A binder for this site has to cover exposed hydrophobic side chains and stretches of bare backbone while also accommodating the acidic residues around them. The target is a putative response regulator receiver (CheY-like protein) from Pseudomonadota, and the starting design was a helical minibinder of 75 residues. All structures and binding outcomes here were computed, and none was measured.

Target sequence: MKDGELGNLALLVVEDEYLLAMELGSYLADAGAHVVGPVATIEDALALIETEPRIDGAILDANLQGDMVFPVADKLSERNVPFLFTTGYDASIIPSRFKNIGCIGKPTSMSKLCQEISRIVARKRLDTRP

Starting binder: MTASERRRARAEIMREAWAEFKEHRRILRDLEERAESADPEEREEILIEIEELKREMEETWRDTMRQAREVDRAQ

In silico complex, binder last:
């Protein structure tokens, strides 16, 4: 398993638990990514999306202390930005409009998260989402 | 006050925060490893140190987020 080179990718991280946010952010940065965030709230995430000139992909915690991340996911969809969800529990809370979006267990899978975000960014260039 | 200046300032805040987090994470791992091999009395003392370090890390993160929000709001 290779920790992929994420050089020059701008990756948004939305995560409200501090150890997890910092672990993921530092992991992606060490892999070469420009990390947008991490941010802990829907409001802060939407604000960053508005000001960042380029976001190549995003990793979204589906449940931000009871606030669902789905408005952020909708905004990224509008910008044609690929993303995936992370969750600490059952993916059944994810609306059917995101049924084909990957959902991965948190921190035990840092290299897996890195691989998957790299894969979906690459696929987006070839496999356009409507 | 420009979008470019705000992005640069935020990035510097985060770079420093990640460097500090990595150092605290190293210390945390060392404490956890030592606790695994400690006798019950020593283990209890180490677990207290672990809790204190985690509290410090959380406070540092809150300060980082506050600074980042202030930069984001600079207009």
């Amino acid at each position: 398993m290779k920790d992929g080179e994420l050089g020059n990718l701008a990756l948004l991280v939305v995560e409200d638990e501090y150890l997890l946010a910092m672990e993921l952010g530092s992991y992606l940065a060490d892999a070469g990514a420009h990390v947008v965030g991490p941010v802990a709230t829907i409001e802060d995430a939407l604000a960053l999306i508005e000001t960042e000139p380029r976001i190549d992909g995003a990793i979204l915690d589906a449940n931000l202390q009871g606030d669902m991340v789905f408005p952020v996911a909708d905004k990224l969809s509008e910008r044609n930005v690929p993303f995936l969800f992370t969750t600490g529990y059952d993916a059944s809370i994810i609306p059917s409009r995101f049924k084909n979006i990957g959902c991965i267990g948190k921190p035990t899978s840092m290299s897996k998260l890195c691989q998957e975000i790299s894969r979906i960014v690459a696929r987006k260039r070839l496999d356009t989402r409507p | 006050m420009t979008a470019s200046e705000r992005r640069r300032a935020r990035a510097e805040i985060m770079r420093e925060a990640w460097a500090e987090f990595k150092e605290h994470r190293r210390i945390l791992r060392d404490l956890e490893e030592r606790a695994e091999s400690a006798d019950p009395e020593e283990r209890e003392e180490i677990l207290i140190e672990i809790e204190e370090l985690k509290r410090e890390m959380e406070e540092t993160w809150r300060d980082t987020m506050r600074q980042a929000r202030e930069v984001d709001r600079a207009q």

Every mutation was in the binder, and each mutant was compared with the parent sequence, meaning the best design up to that point.

R7A+F21W changed two residues on helix 1: Arg7, which lay against target Glu52 and Pro53, and Phe21, which rested on target Met22 and Glu23. The pair was predicted to be deleterious. The mutant could not be placed reliably on the target, so its contacts offered no explanation.

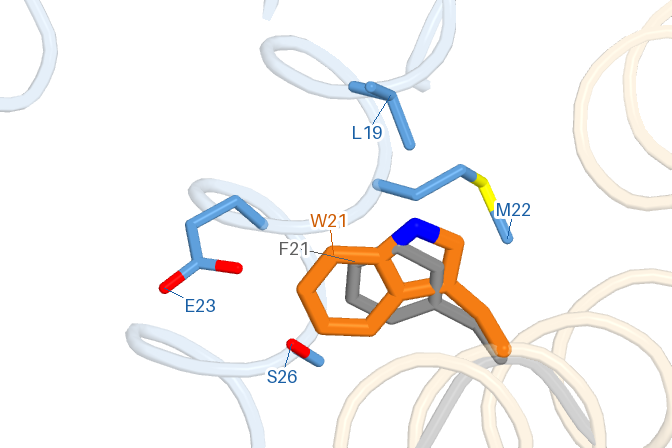
F21W overlaid on the parent's pose, with the old side chain in gray, the new one in orange, and target Leu19, Met22, Glu23 and Ser26 in blue. In every panel, a dashed line is a polar contact in that particular model; the text counts only contacts that most of the models share.

In A11R+W18F, Ala11 had no lasting partner, while Trp18 covered a patch formed by target Met22, Gly25, Ser26, Ala29, Val35 and Pro38. This mutant was expected to enhance affinity and became the parent sequence. Phe18 covered the same patch, Arg11 reached target His34, and binder Lys22 gained target Ser26, although binder Arg69 left target Asp44. The smaller ring may have suited this largely nonpolar surface, but either mutation could have been responsible.

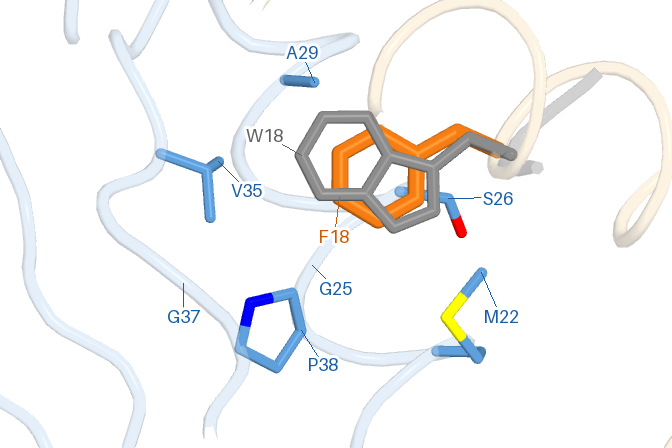
W18F among target Met22, Gly25, Ser26, Ala29, Val35 and Pro38.

F18V+M57F replaced that phenylalanine along with Met57 on helix 2, which leaned on target Tyr18. The result was computed to be strongly unfavorable, and no dependable binding geometry emerged. Valine was plausibly too short to span the patch, though the rigid Phe57 might also have interfered.

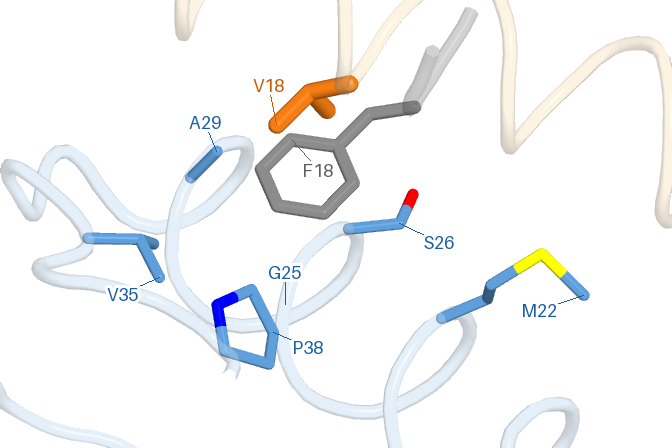
F18V with target Met22, Ala29, Val35 and Pro38.

R7Q+R10Y exchanged two arginines, Arg7 beside target Glu52 and Pro53, and Arg10 on target Leu48. It was expected to reduce affinity. Gln7 kept only Pro53, and Tyr10 merely grazed target Gly37 and Leu48. Removing two positive charges near a glutamate was a likely cost.

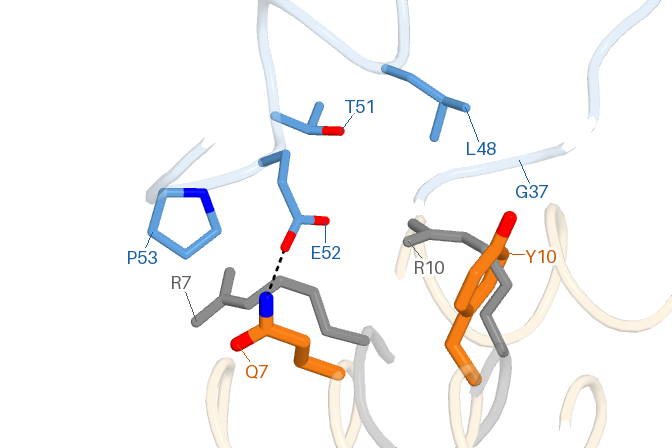
R7Q and R10Y near target Gly37, Leu48, Glu52 and Pro53.

R11S+W61F shrank Arg11, which touched target His34, and Trp61, which sat on target Tyr18, Met22 and Ala40. The prediction was neutral, and the parent sequence stayed as it was. Ser11 hardly reached His34, while Phe61 contacted target Tyr18, Ala21 and Met22. Either both changes were tolerated or their effects cancelled.

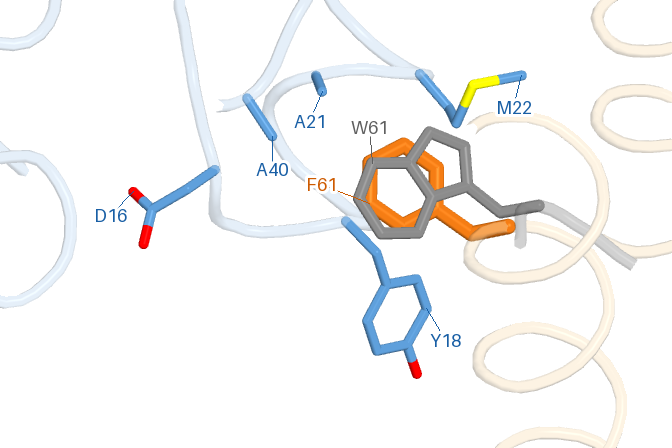
W61F beside target Tyr18, Ala21, Met22 and Ala40.

R10Y+E58T altered Arg10, on target Leu48, and Glu58, which brushed target Tyr18. This combination was predicted to be strongly deleterious. Both new residues kept those contacts, but binder Arg7 lost target Glu52. Weaker attraction to that acidic edge may have contributed, although the contacts did not account for so large a drop.

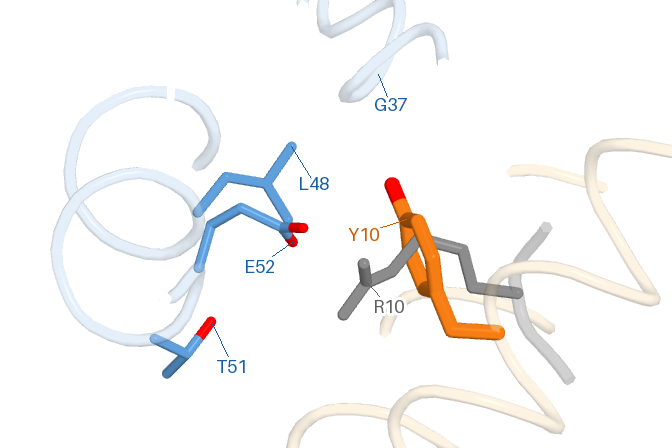
R10Y with target Gly37, Leu48, Thr51 and Glu52.

R11Y+K22T replaced Arg11, against target His34, and Lys22, which lay along target Ser26 and formed a salt bridge with target Asp30. Affinity was expected to fall sharply. Tyr11 still met His34, whereas Thr22 only skimmed Ser26. Threonine is short and uncharged, so the missing salt bridge was the likeliest cause.

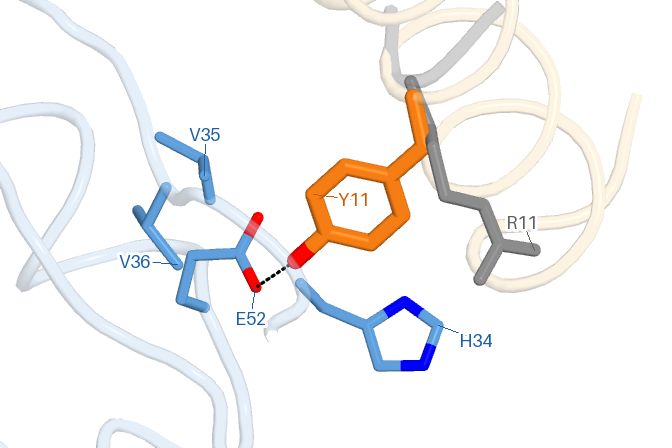
R11Y beside target His34, Val35, Val36 and Glu52.

The single mutation R7E reversed the charge of the residue next to target Glu52 and Pro53. It was computed to be unfavorable. Glu7 held no persistent contact, as would be expected if Glu52 repelled it. With nothing else changed, this mutant showed that position 7 mattered in its own right.

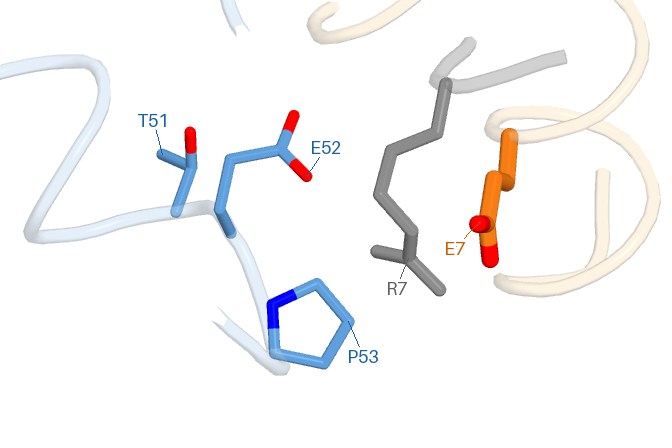
R7E near target Thr51, Glu52 and Pro53.

W61F+D72L changed Trp61, on target Tyr18, Met22 and Ala40, and Asp72, which scarcely reached target Leu48. Predicted to be beneficial, it became the parent sequence. Leu72 settled against target Ala47, Leu48 and Thr51, Phe61 added target Ala21, and binder Met65 gained target Pro38. Replacing a carboxylate with a hydrocarbon side chain probably suited the mostly nonpolar spot around Leu48. The earlier neutral mutant containing W61F fitted that reading, but neither mutation was tested alone.

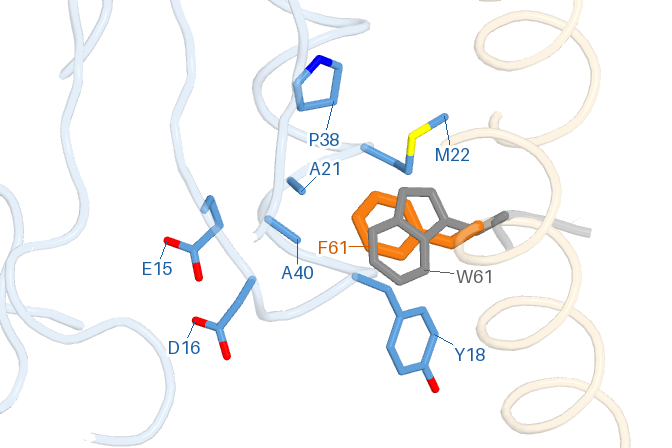
W61F among target Tyr18, Ala21, Met22, Pro38 and Ala40.

F18M+E23R involved Phe18, on the patch around target Gly25, and the binder's own Glu23, which had no stable target contact. The mutant was expected to reduce affinity. Met18 lost target Ala29 and Arg23 found no partner, although binder Arg10 gained a hydrogen bond to target Thr51. A flexible chain may have covered the patch less well than a flat ring.

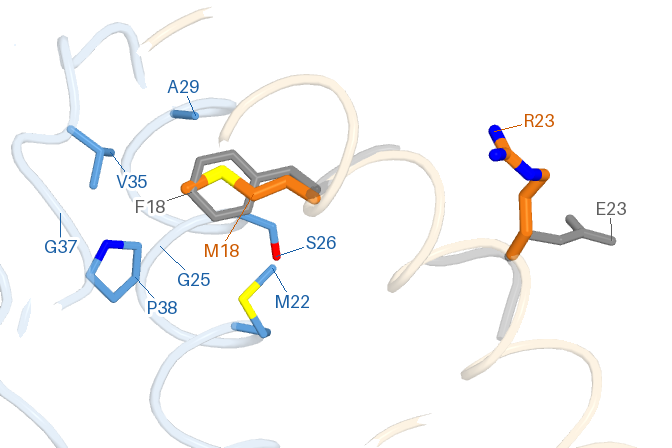
F18M and E23R, with target Met22, Gly25, Ala29 and Pro38.

M57R+L72Q put polar residues in place of Met57, on target Tyr18, and Leu72, on target Ala47, Leu48 and Thr51. It was computed to be highly unfavorable. The binder shifted, leaving Arg57 without a steady partner and Gln72 hydrogen-bonded to target Tyr18. Salt bridges from binder Arg10 to target Glu52 and binder Arg25 to target Glu23 disappeared, as did a backbone hydrogen bond between binder Lys54 and target Tyr18. One or both hydrophobic residues had apparently held the binder in register.

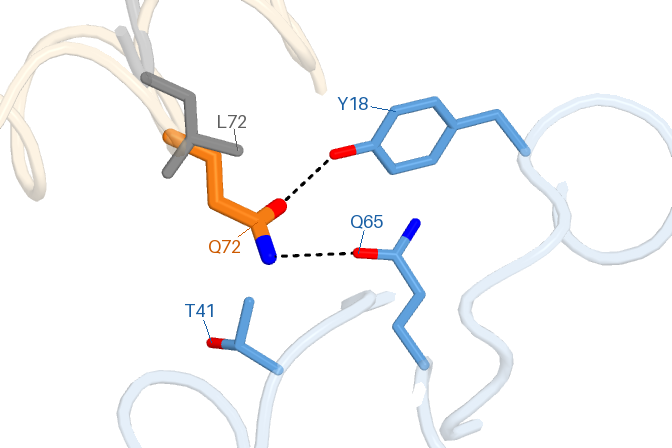
L72Q with the parent binder overlaid on the mutant's pose, showing target Tyr18, Thr41 and Gln65.

In R7N+A17V, the outgoing Arg7 contacted target Glu52 and Pro53 and hydrogen-bonded to the backbone of target Thr51, while Ala17 lightly touched target Met22. A large reduction in affinity was predicted. Asn7 retained only Pro53, and Val17 still just brushed Met22. Binder Phe21, Arg25 and Lys54 picked up packing contacts, but Lys54 lost its backbone hydrogen bond and binder Met14 left target Met22 and Pro38. Asparagine probably lacked both the reach and the charge of arginine.

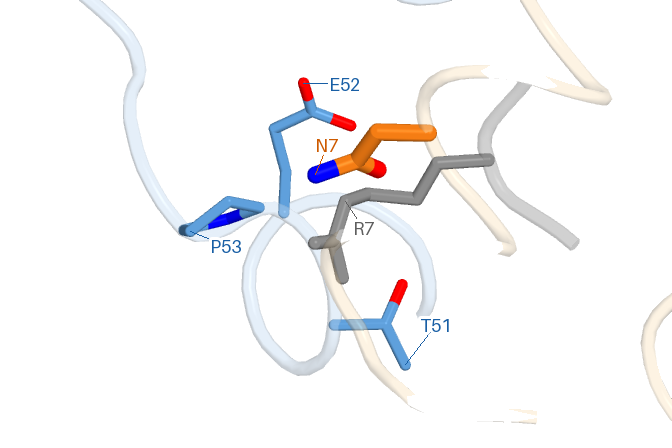
R7N beside target Thr51, Glu52 and Pro53.

R10T+L72V shortened Arg10, which lay on target Leu48 and paired with target Glu52, and Leu72, on target Ala47, Leu48 and Thr51. The pair was predicted to be severely deleterious. Neither replacement stayed in contact, and binder Met14 lost target Met22. Valine is hydrophobic too, so its failure to reach suggested that length mattered at position 72.

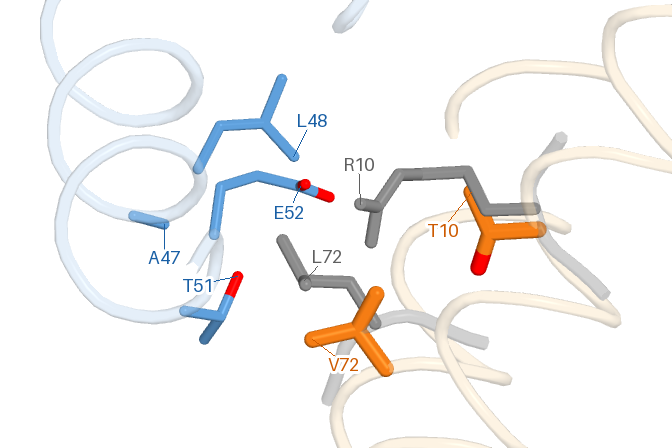
R10T and L72V with target Ala47, Leu48, Thr51 and Glu52.

M65Q swapped the methionine resting on target Pro38 for an amide of similar length. This was computed to be favorable and was carried into the parent sequence. Gln65 hydrogen-bonded to the backbone of target Pro38 and Ala40, and binder Arg10 gained a hydrogen bond to target Thr51. An amide can both donate and accept hydrogen bonds, so it probably satisfied backbone groups that methionine could only cover.

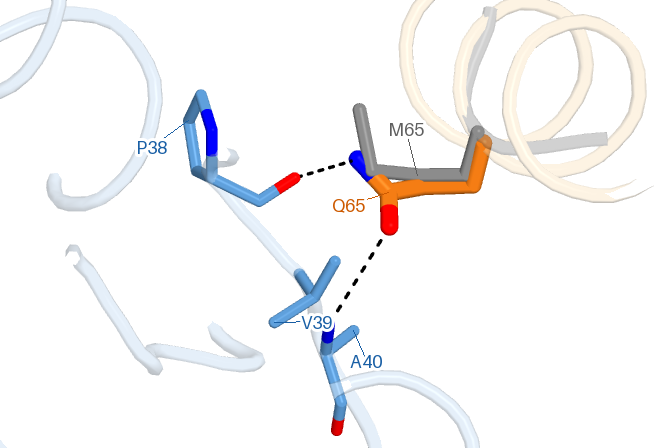
M65Q alongside target Pro38, Val39 and Ala40.

A17L+F21Y enlarged Ala17, at the fringe of target Met22, and Phe21, on target Met22 and Glu23. The mutant was expected to reduce affinity. Leu17 now pressed on Met22 and Tyr21 added target Ser26, but binder Arg10, Arg11 and Met14 lost their respective contacts with target Thr51, His34 and Met22. The added bulk may have displaced interactions worth more than those it created.

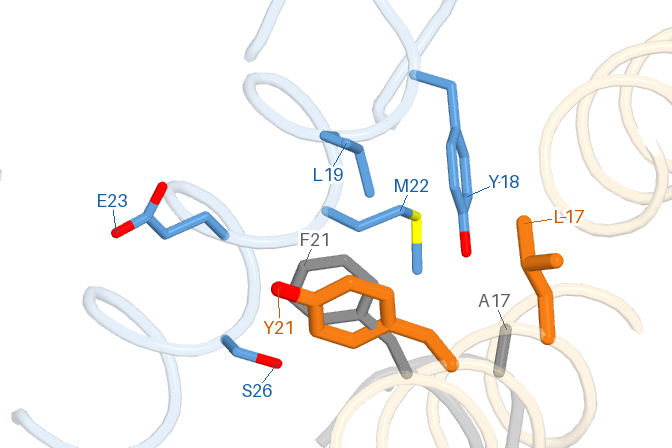
A17L and F21Y near target Met22, Glu23 and Ser26.

R10G+F21W removed the side chain that engaged target Leu48, Thr51 and Glu52, and enlarged the ring on target Met22 and Glu23. The computed effect was strongly unfavorable. Gly10 had no lasting contact, while Trp21 spread onto target Tyr18 and Leu19. Binder Phe61 traded target Ala40 for Pro38, binder Gln65 lost its bond to Ala40, and binder Met14 left target Met22. Both the missing arginine and crowding by the indole could have contributed.

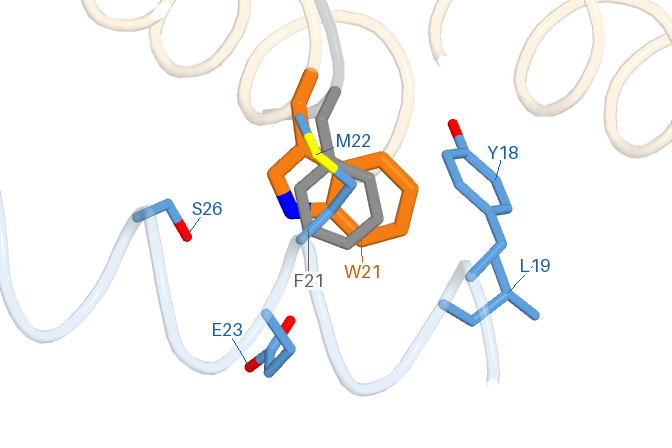
F21W among target Tyr18, Leu19, Met22 and Glu23.

F18Y+Q65R added a hydroxyl to the ring on the target's Gly25 patch and replaced the glutamine bonded to target Pro38 and Ala40. It was predicted to be markedly deleterious. Binder Tyr18 lost target Val35, and Arg65 rested on Ala40 without the backbone hydrogen bonds. Binder Arg10, Met14 and Phe61 also shed contacts. The hydroxyl may have been awkward on a nonpolar surface, and arginine, a donor only, could not reproduce the amide's bonding.

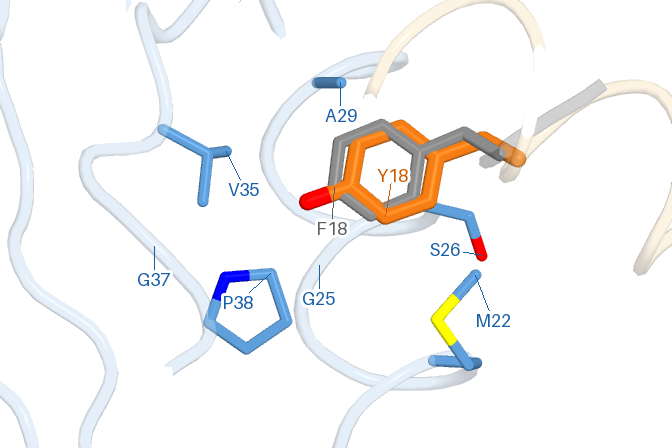
F18Y with target Met22, Gly25, Ala29, Val35 and Pro38.

F18W+F61W restored both original tryptophans, replacing Phe18 on the same patch and Phe61 on target Tyr18, Ala21, Met22 and Ala40. This was expected to reduce affinity greatly. Trp18 missed target Ala29, and Trp61 exchanged target Ala40 for Pro38. Binder Met14 came away from target Met22 and Pro38, and binder Arg11 from target His34, suggesting that two larger rings kept their neighbors from closing onto the surface.

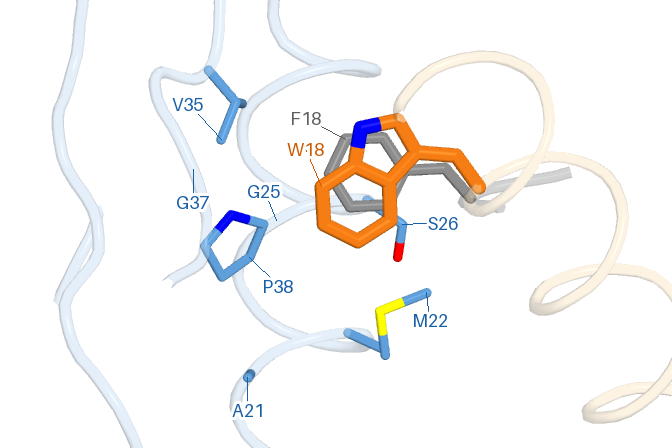
F18W beside target Met22, Gly25, Ser26, Val35 and Pro38.

L72F placed an aromatic ring where leucine met target Ala47, Leu48 and Thr51. The mutation was computed to be unfavorable. Phe72 kept Ala47 and Thr51 but lost Leu48. Hydrogen bonds from binder Arg10 to target Thr51 and binder Gln65 to target Ala40 also went, along with binder Arg69's contact with target Asp44. The ring was probably too bulky for this spot.

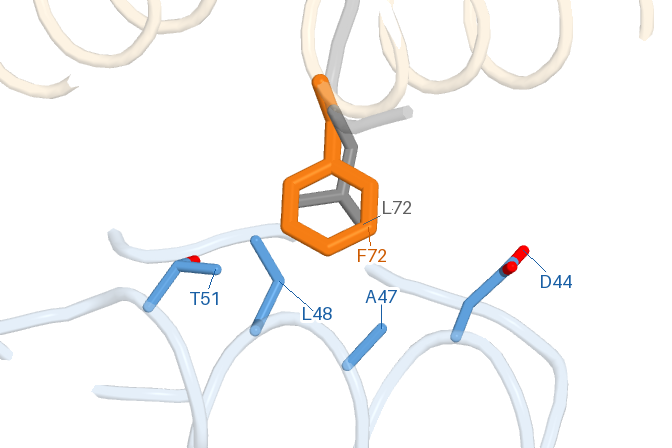
L72F near target Asp44, Ala47, Leu48 and Thr51.

The best design overall carried A11R+W18F+W61F+M65Q+L72F's position as leucine, that is, the five mutations A11R+W18F+W61F+M65Q+D72L. It was expected to enhance affinity greatly over the starting binder, and its interface was predicted with confidence.

Final binder: MTASERRRARREIMREAFAEFKEHRRILRDLEERAESADPEEREEILIEIEELKREMEETFRDTQRQAREVLRAQ

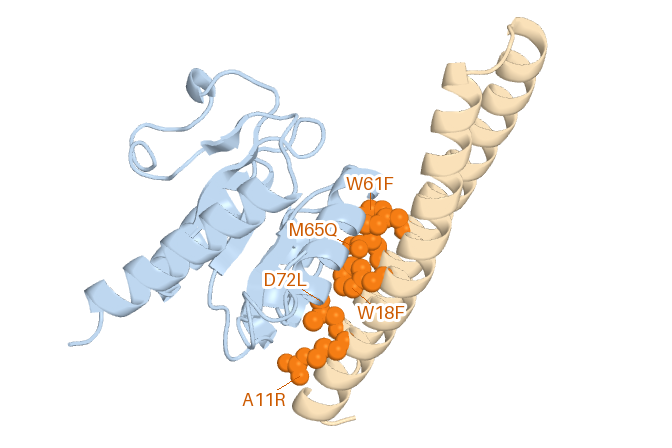
The final complex, with the target in pale blue, the binder in pale orange, and side chains that differ from the start as orange spheres.

For this target, the predictions favored a hydrophobic center of moderately sized side chains: binder Phe18, Phe21, Phe61 and Met14 around target Met22, with binder Met57 on target Tyr18. They preferred glutamine at binder position 65, bonding to the backbone of target Pro38 and Ala40, and leucine at 72, against target Ala47, Leu48 and Thr51. Around the rim they favored long, positively charged binder residues, with Arg7, Arg10 and Arg11 near target Glu52, Lys22 at target Asp30, Arg25 at target Glu23, and Arg69 and Arg73 at target Asp44.

The predictions argued against removing the positive charges at binder positions 7, 10 and 22, enlarging the central rings, giving up the ring at 18, or making 72 shorter, bulkier or polar. Only positions 7, 65 and 72 were probed by single mutations, so the other preferences rested on paired changes or on modelled contacts alone.